# Mutating a minibinder against a Hyphomicrobiales DUF2087 protein

The target was a DUF2087 domain-containing protein from Hyphomicrobiales.

Target sequence: MSALIEPRQLARVARCFDAKGRLQRWPSKRSDQLLVLWVVWWQLPGDRQMSEMDVSGLLKGWHDYEDYALLRRELVDLDLLRRTPDGRVYIKINQNMPEDAKQLAEMFG

Starting binder: SEELEKILKNFIEDLRRAERIFVYRVRKVLEEAKEKAKKESIEEAIKEAEKEIEALIKLFKELLKYAVEFLLEDIEELKKKAQ

The predicted pose of the binder on its target:
Amino acid sequence: MSALIEPRQLARVARCFDAKGRLQRWPSKRSDQLLVLWVVWWQLPGDRQMSEMDVSGLLKGWHDYEDYALLRRELVDLDLLRRTPDGRVYIKINQNMPEDAKQLAEMFG
Amino acid sequence: SEELEKILKNFIEDLRRAERIFVYRVRKVLEEAKEKAKKESIEEAIKEAEKEIEALIKLFKELLKYAVEFLLEDIEELKKKAQ
């Protein structure tokens, strides 16, 4: 268990999710943002192609539309989500999930 | 007020998050102890699990402290809005 995040960071990131596992707050710290993005990535279906509308519907539950568009952009930029050049298809990319993020996803995702 | 009610609800949810973290990690410790007992000494597995659970109790106390800190921050922000 040597790779566990600090207790304060754990508390901050856990608060970003509601009881249903939906993101309710986008944190200000980049390190927290990365953990949030891993949890959101974990929630995405891994075995199907998605339209932009499909991705949008899965990311809904935020209080702010910018946060939803931000999430989609961040996931693509980090190679957690791939978009075809024509922008019509999104595919979840399998990545080696950090242990800290995996635990957060299992607890709060 | 609606704002205060939301702040208090968020605090209760933070307590539930702390509980969830504690239970989740205790379960992981017990699963690891079960596997260790199968391959090694049951006495060594229990001894290690005890130490890990003591550390998790300290973590739980820290998470409760942070829940209180978040509550106090939210109340202070509410007071600023009310002047």

All structures and effects described here came from a prediction model, not from measurement, and real binding may differ.

## Step 1: R to I at position 25, L to T at position 63

With R to I at position 25 and L to T at position 63, the binder was predicted to bind far more weakly than the starting design. Its R25 had hydrogen-bonded to target Q103, while L63 had grazed target P7 and A11. The variant could not be placed reliably, so its contacts offered no explanation, and neither mutation could be blamed alone.

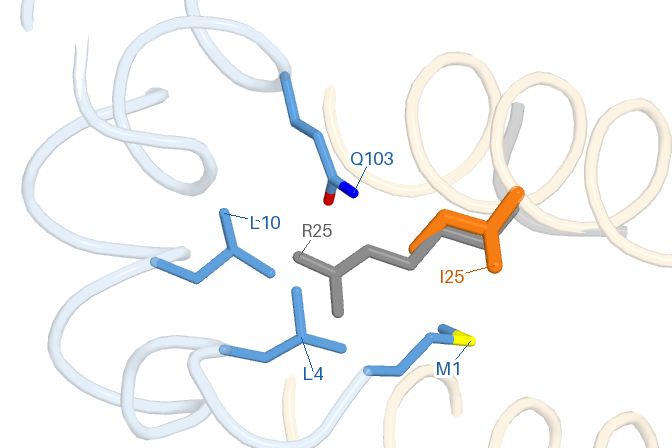
R to I at position 25, overlaid on the earlier pose near M1, L4, L10 and Q103, with the old side chain gray, the new one orange and target residues blue. The close-ups each come from a single predicted structure, whose polar contacts are dashed; only those that persist from model to model count as bonds in the text.

## Step 2: R to M at position 25, Y to E at position 66

Combining R to M at position 25 with Y to E at position 66 weakened predicted binding. M25 traded the hydrogen bond for contact with target I5, P7 and L10. E66 formed a salt bridge with target R15, replacing a ring that had covered P7, R8 and A11. The binder shifted, and its D14 lost its own bridge to R15. The starting design remained the running best.

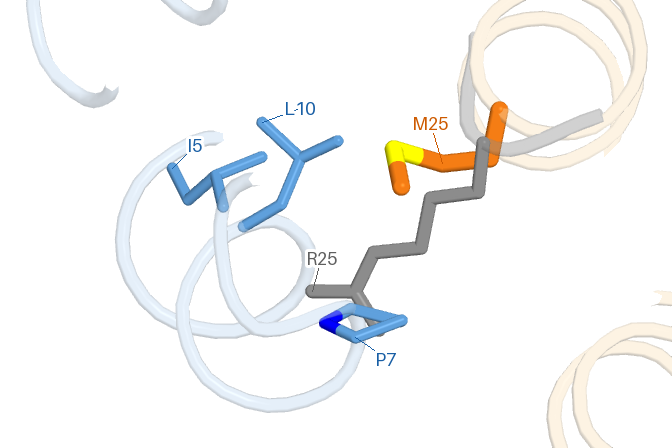
R to M at position 25 near target I5, P7 and L10, with the old binder overlaid on the new pose.

## Step 3: R to Y at position 25

R to Y at position 25 gave a design predicted to bind more tightly, which became the running best. Y25, on the first helix, kept the hydrogen bond to target Q103 and also rested against S2, A3, Q103 and M107. Binder K28, E32 and E52 gained contact with target M1. Tyrosine probably suited this site because it pairs a polar tip with a broad packing surface.

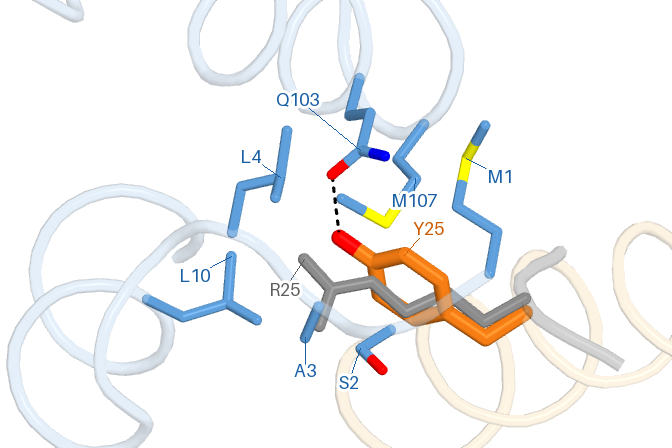
R to Y at position 25, with target S2, A3, Q103 and M107.

## Step 4: K to I at position 34

Predicted binding was about the same after K to I at position 34. Neither side chain consistently reached the target, although binder E32 lost its hydrogen bond to the M1 backbone. The mutation was not kept.

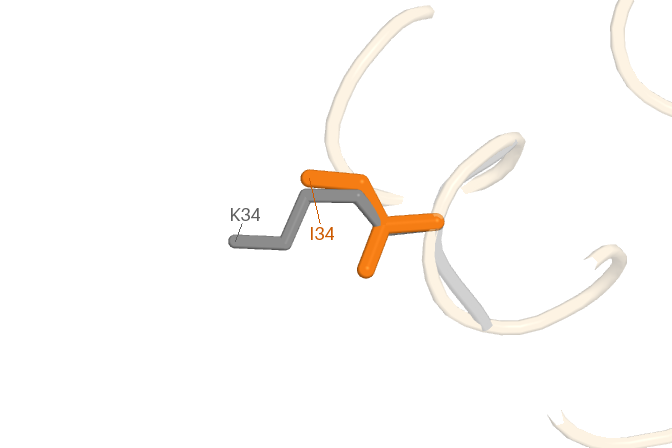
K to I at position 34, with no target residue near enough to show.

## Step 5: E to K at position 69

The charge reversal E to K at position 69 made little difference to predicted binding and was dropped. E69, on the second helix, had formed a salt bridge with target R8, whereas K69 had no lasting partner. That bridge was apparently dispensable, as solvent-exposed ion pairs often are.

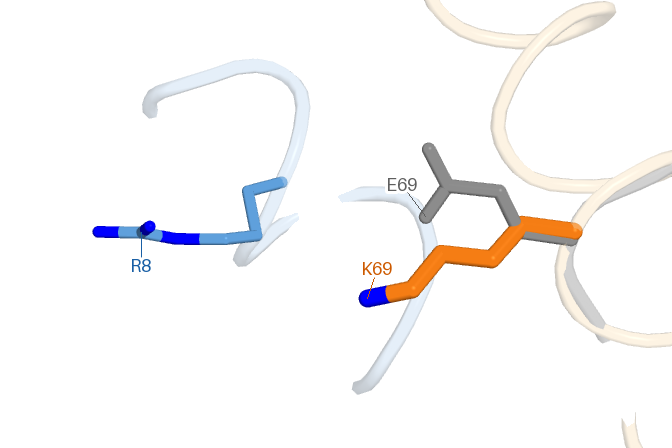
E to K at position 69, beside target R8.

## Step 6: E to D at position 32

A binder with E to D at position 32 was expected to bind about as tightly as the running best, which stood. E32 had leaned on target M1 and hydrogen-bonded to its backbone, while the shorter D32 only brushed it. As in step 4, this bond seemed to matter little.

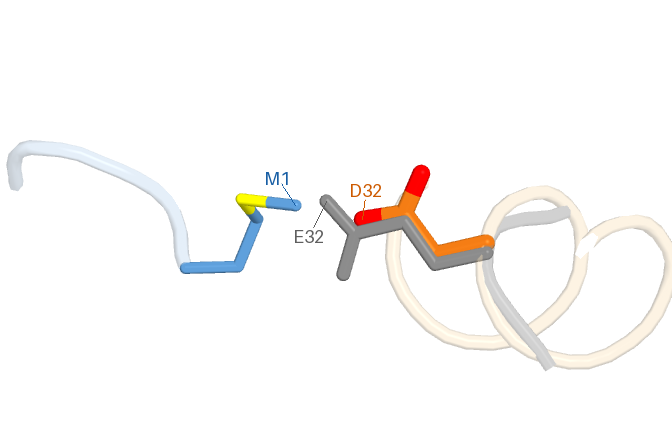
E to D at position 32, beside target M1.

## Step 7: Y to R at position 24

Y to R at position 24 was predicted to make binding far weaker and was discarded. Y24 had lain across target Q103, E106 and M107, hydrogen-bonding to E106. R24 contacted M107 and its backbone instead, with no salt bridge to E106. Binder R17 and R20 also lost backbone hydrogen bonds to the target, suggesting that the ring had helped seat the first helix.

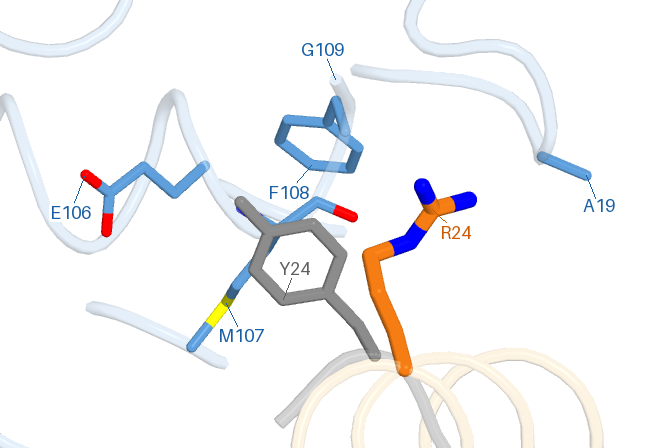
Y to R at position 24 near target E106, M107 and F108, with the old binder overlaid on the new pose.

## Step 8: D to G at position 14

The binder carrying D to G at position 14 was predicted to bind more weakly and was set aside. D14 had sat against target R15 in a salt bridge, which glycine could not replace. The lost charge pair was a likely cause, though glycine can also destabilize a helix.

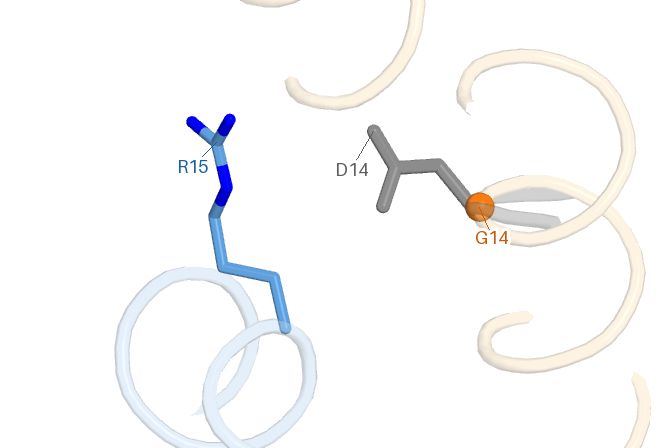
D to G at position 14, beside target R15.

## Step 9: A to V at position 55, L to Y at position 59

Together, A to V at position 55 and L to Y at position 59 tightened predicted binding, giving a new running best. On the second helix, L59 had touched only target P7. Y59 spread over L4, I5, P7 and L10 and hydrogen-bonded to the I5 backbone. V55 grazed L4, where alanine had made no lasting contact. Binder V29 and L56 also met target M1, and Y25 exchanged A3 and M107 for L4. Fuller burial of the target's nonpolar N-terminal stretch plausibly explained the gain, but neither mutation was tested alone.

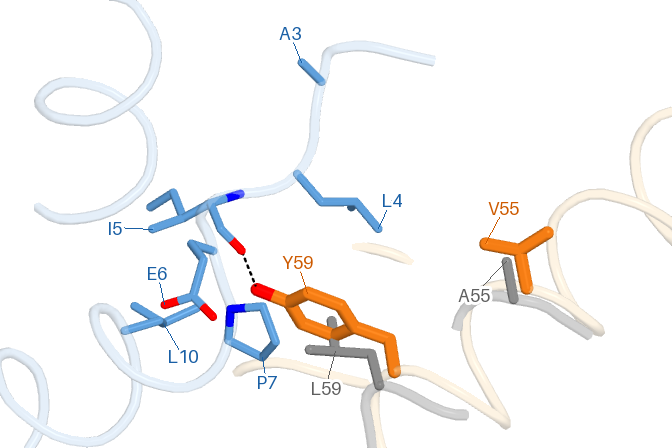
L to Y at position 59 and A to V at position 55, with target L4, I5, P7 and L10.

## Step 10: Y to L at position 24

Far weaker binding was predicted for Y to L at position 24, so tyrosine stayed. L24 still touched target E106 but lost the hydrogen bond to it, along with contact with Q103 and M107. Binder R17 also slipped off target A14 and R15. Taken with step 7, this suggested that neither a long polar side chain nor a smaller hydrophobic one could replace the ring and its hydroxyl.

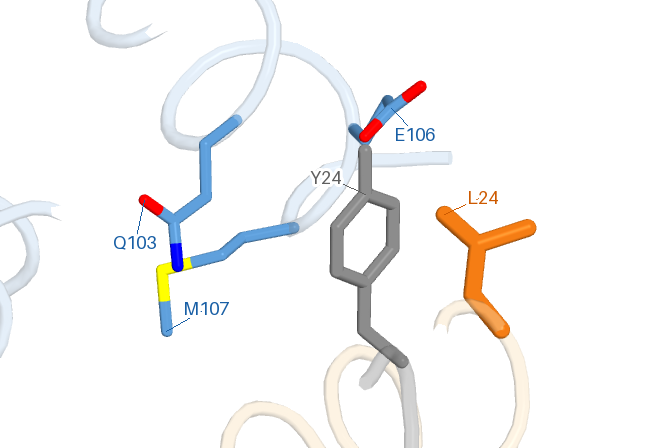
Y to L at position 24, with target Q103, E106 and M107.

## Step 11: R to K at position 20, A to H at position 82

R to K at position 20, made with A to H at position 82, left predicted binding essentially unchanged, and neither was kept. Like arginine, K20 hydrogen-bonded to the target's M107 backbone and lay against F108, as expected of another long, positive side chain. Position 82 engaged the target in neither form.

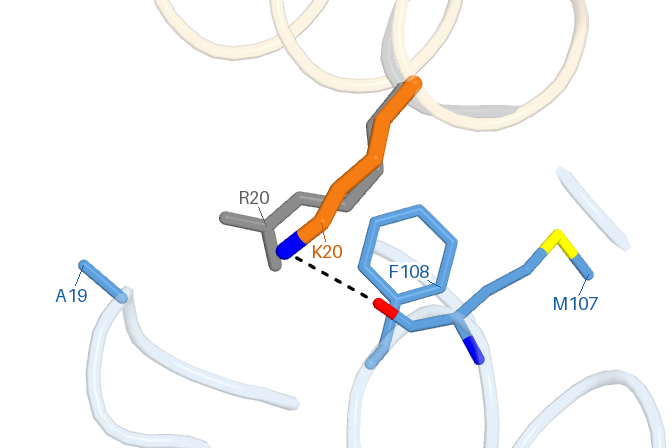
R to K at position 20, with target A19, M107 and F108.

## Step 12: F to R at position 70

After F to R at position 70, the design was predicted to bind about as tightly as before, and the running best stood. F70 had covered target A11 and R15. R70 kept only R15, bringing like charges together, while binder Y25 gained a hydrogen bond to the target's I5 backbone. The contacts did not clearly explain this tolerance.

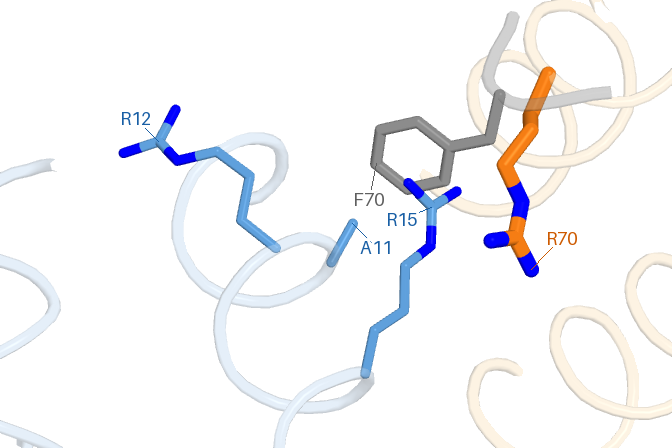
F to R at position 70, with target A11, R12 and R15.

## Step 13: K to H at position 28

K to H at position 28 scarcely altered predicted binding and was not carried forward. The salt bridge from K28 to target E106 gave way to a glancing contact, so this ion pair also appeared to contribute little.

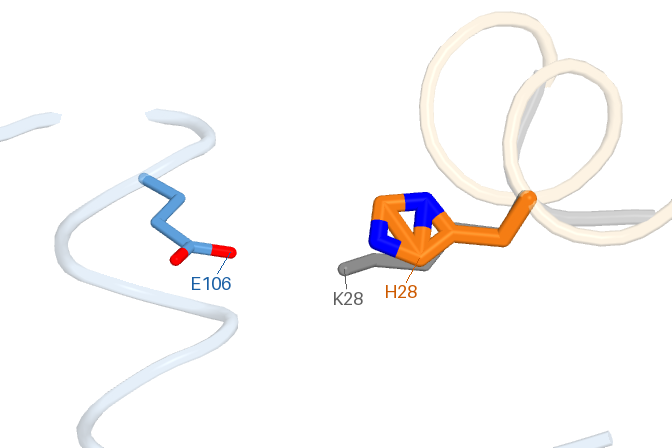
K to H at position 28, beside target E106.

## Step 14: Y to D at position 25

With Y to D at position 25, predicted binding became far weaker, and the mutation was rejected. D25 still hydrogen-bonded to target Q103 but lost the ring's packing against L4 and Q103. Binder R17 also left target A14 and R15. Arginine, tyrosine and aspartate all made the Q103 bond, so tyrosine's advantage probably lay in its ring.

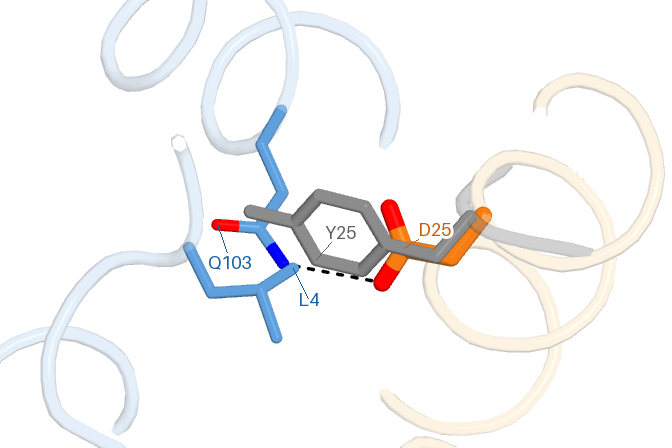
Y to D at position 25 near target L4 and Q103, with the old binder overlaid on the new pose.

## Step 15: D to N at position 14

The variant with D to N at position 14 was predicted to bind more weakly and was not kept. Asparagine, similar in size but neutral, lost the salt bridge to target R15 and hydrogen-bonded to the A14 backbone instead. The binder shifted, and its R17 lost hold of A14 and R15. Since glycine had also weakened predicted binding, the negative charge seemed to be what mattered.

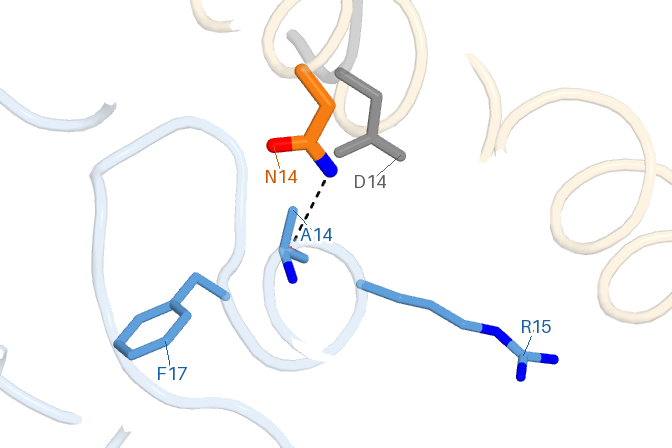
D to N at position 14 near target A14, R15 and F17, with the old binder overlaid on the new pose.

## Step 16: R to E at position 20

R to E at position 20 weakened predicted binding, leaving the running best in place. E20 lost both the hydrogen bond to the target's M107 backbone and the contact with F108. Unlike arginine or lysine, a carboxylate cannot donate a hydrogen bond to a backbone carbonyl, which likely explained the difference.

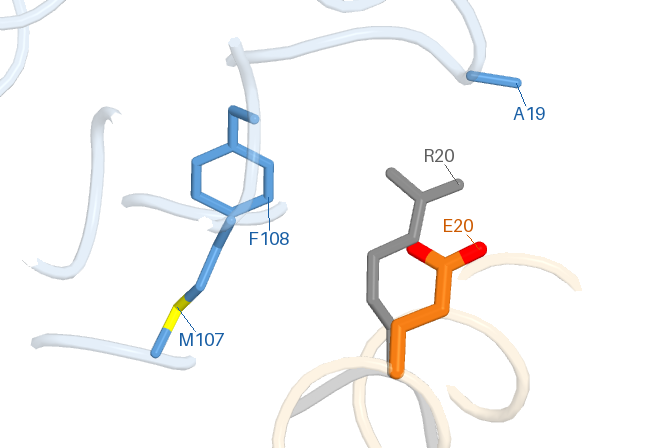
R to E at position 20, with target A19, M107 and F108.

## The final design

The best design overall came from step 9 and was predicted to bind far more tightly than the start. It carried R to Y at position 25, A to V at position 55 and L to Y at position 59.

Final binder: SEELEKILKNFIEDLRRAERIFVYYVRKVLEEAKEKAKKESIEEAIKEAEKEIEVLIKYFKELLKYAVEFLLEDIEELKKKAQ

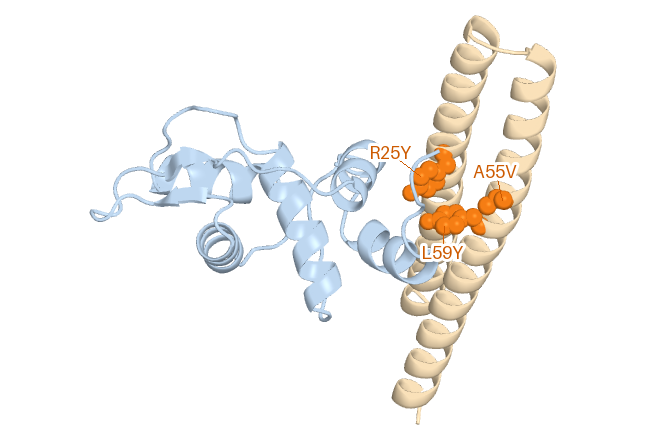
The final complex, with the target pale blue, the binder pale orange and side chains differing from the start as orange spheres.

## What the predictions favored

The predictions favored tyrosines that both packed and hydrogen-bonded: binder Y24 against target Q103, E106 and M107, Y25 against L4 and Q103, and Y59, introduced with V55, across L4, I5, P7 and L10. They also favored an acid at position 14 facing target R15, and a long, positive donor at position 20 for the M107 backbone. Binder R17, I21 and Y66 made broad contacts too, but none was mutated alone.

Positions 28, 32, 34, 69, 70 and 82 tolerated the substitutions tried. The changes to avoid, according to the predictions, were replacing the ring at position 24 or 25, neutralizing position 14 and making position 20 acidic.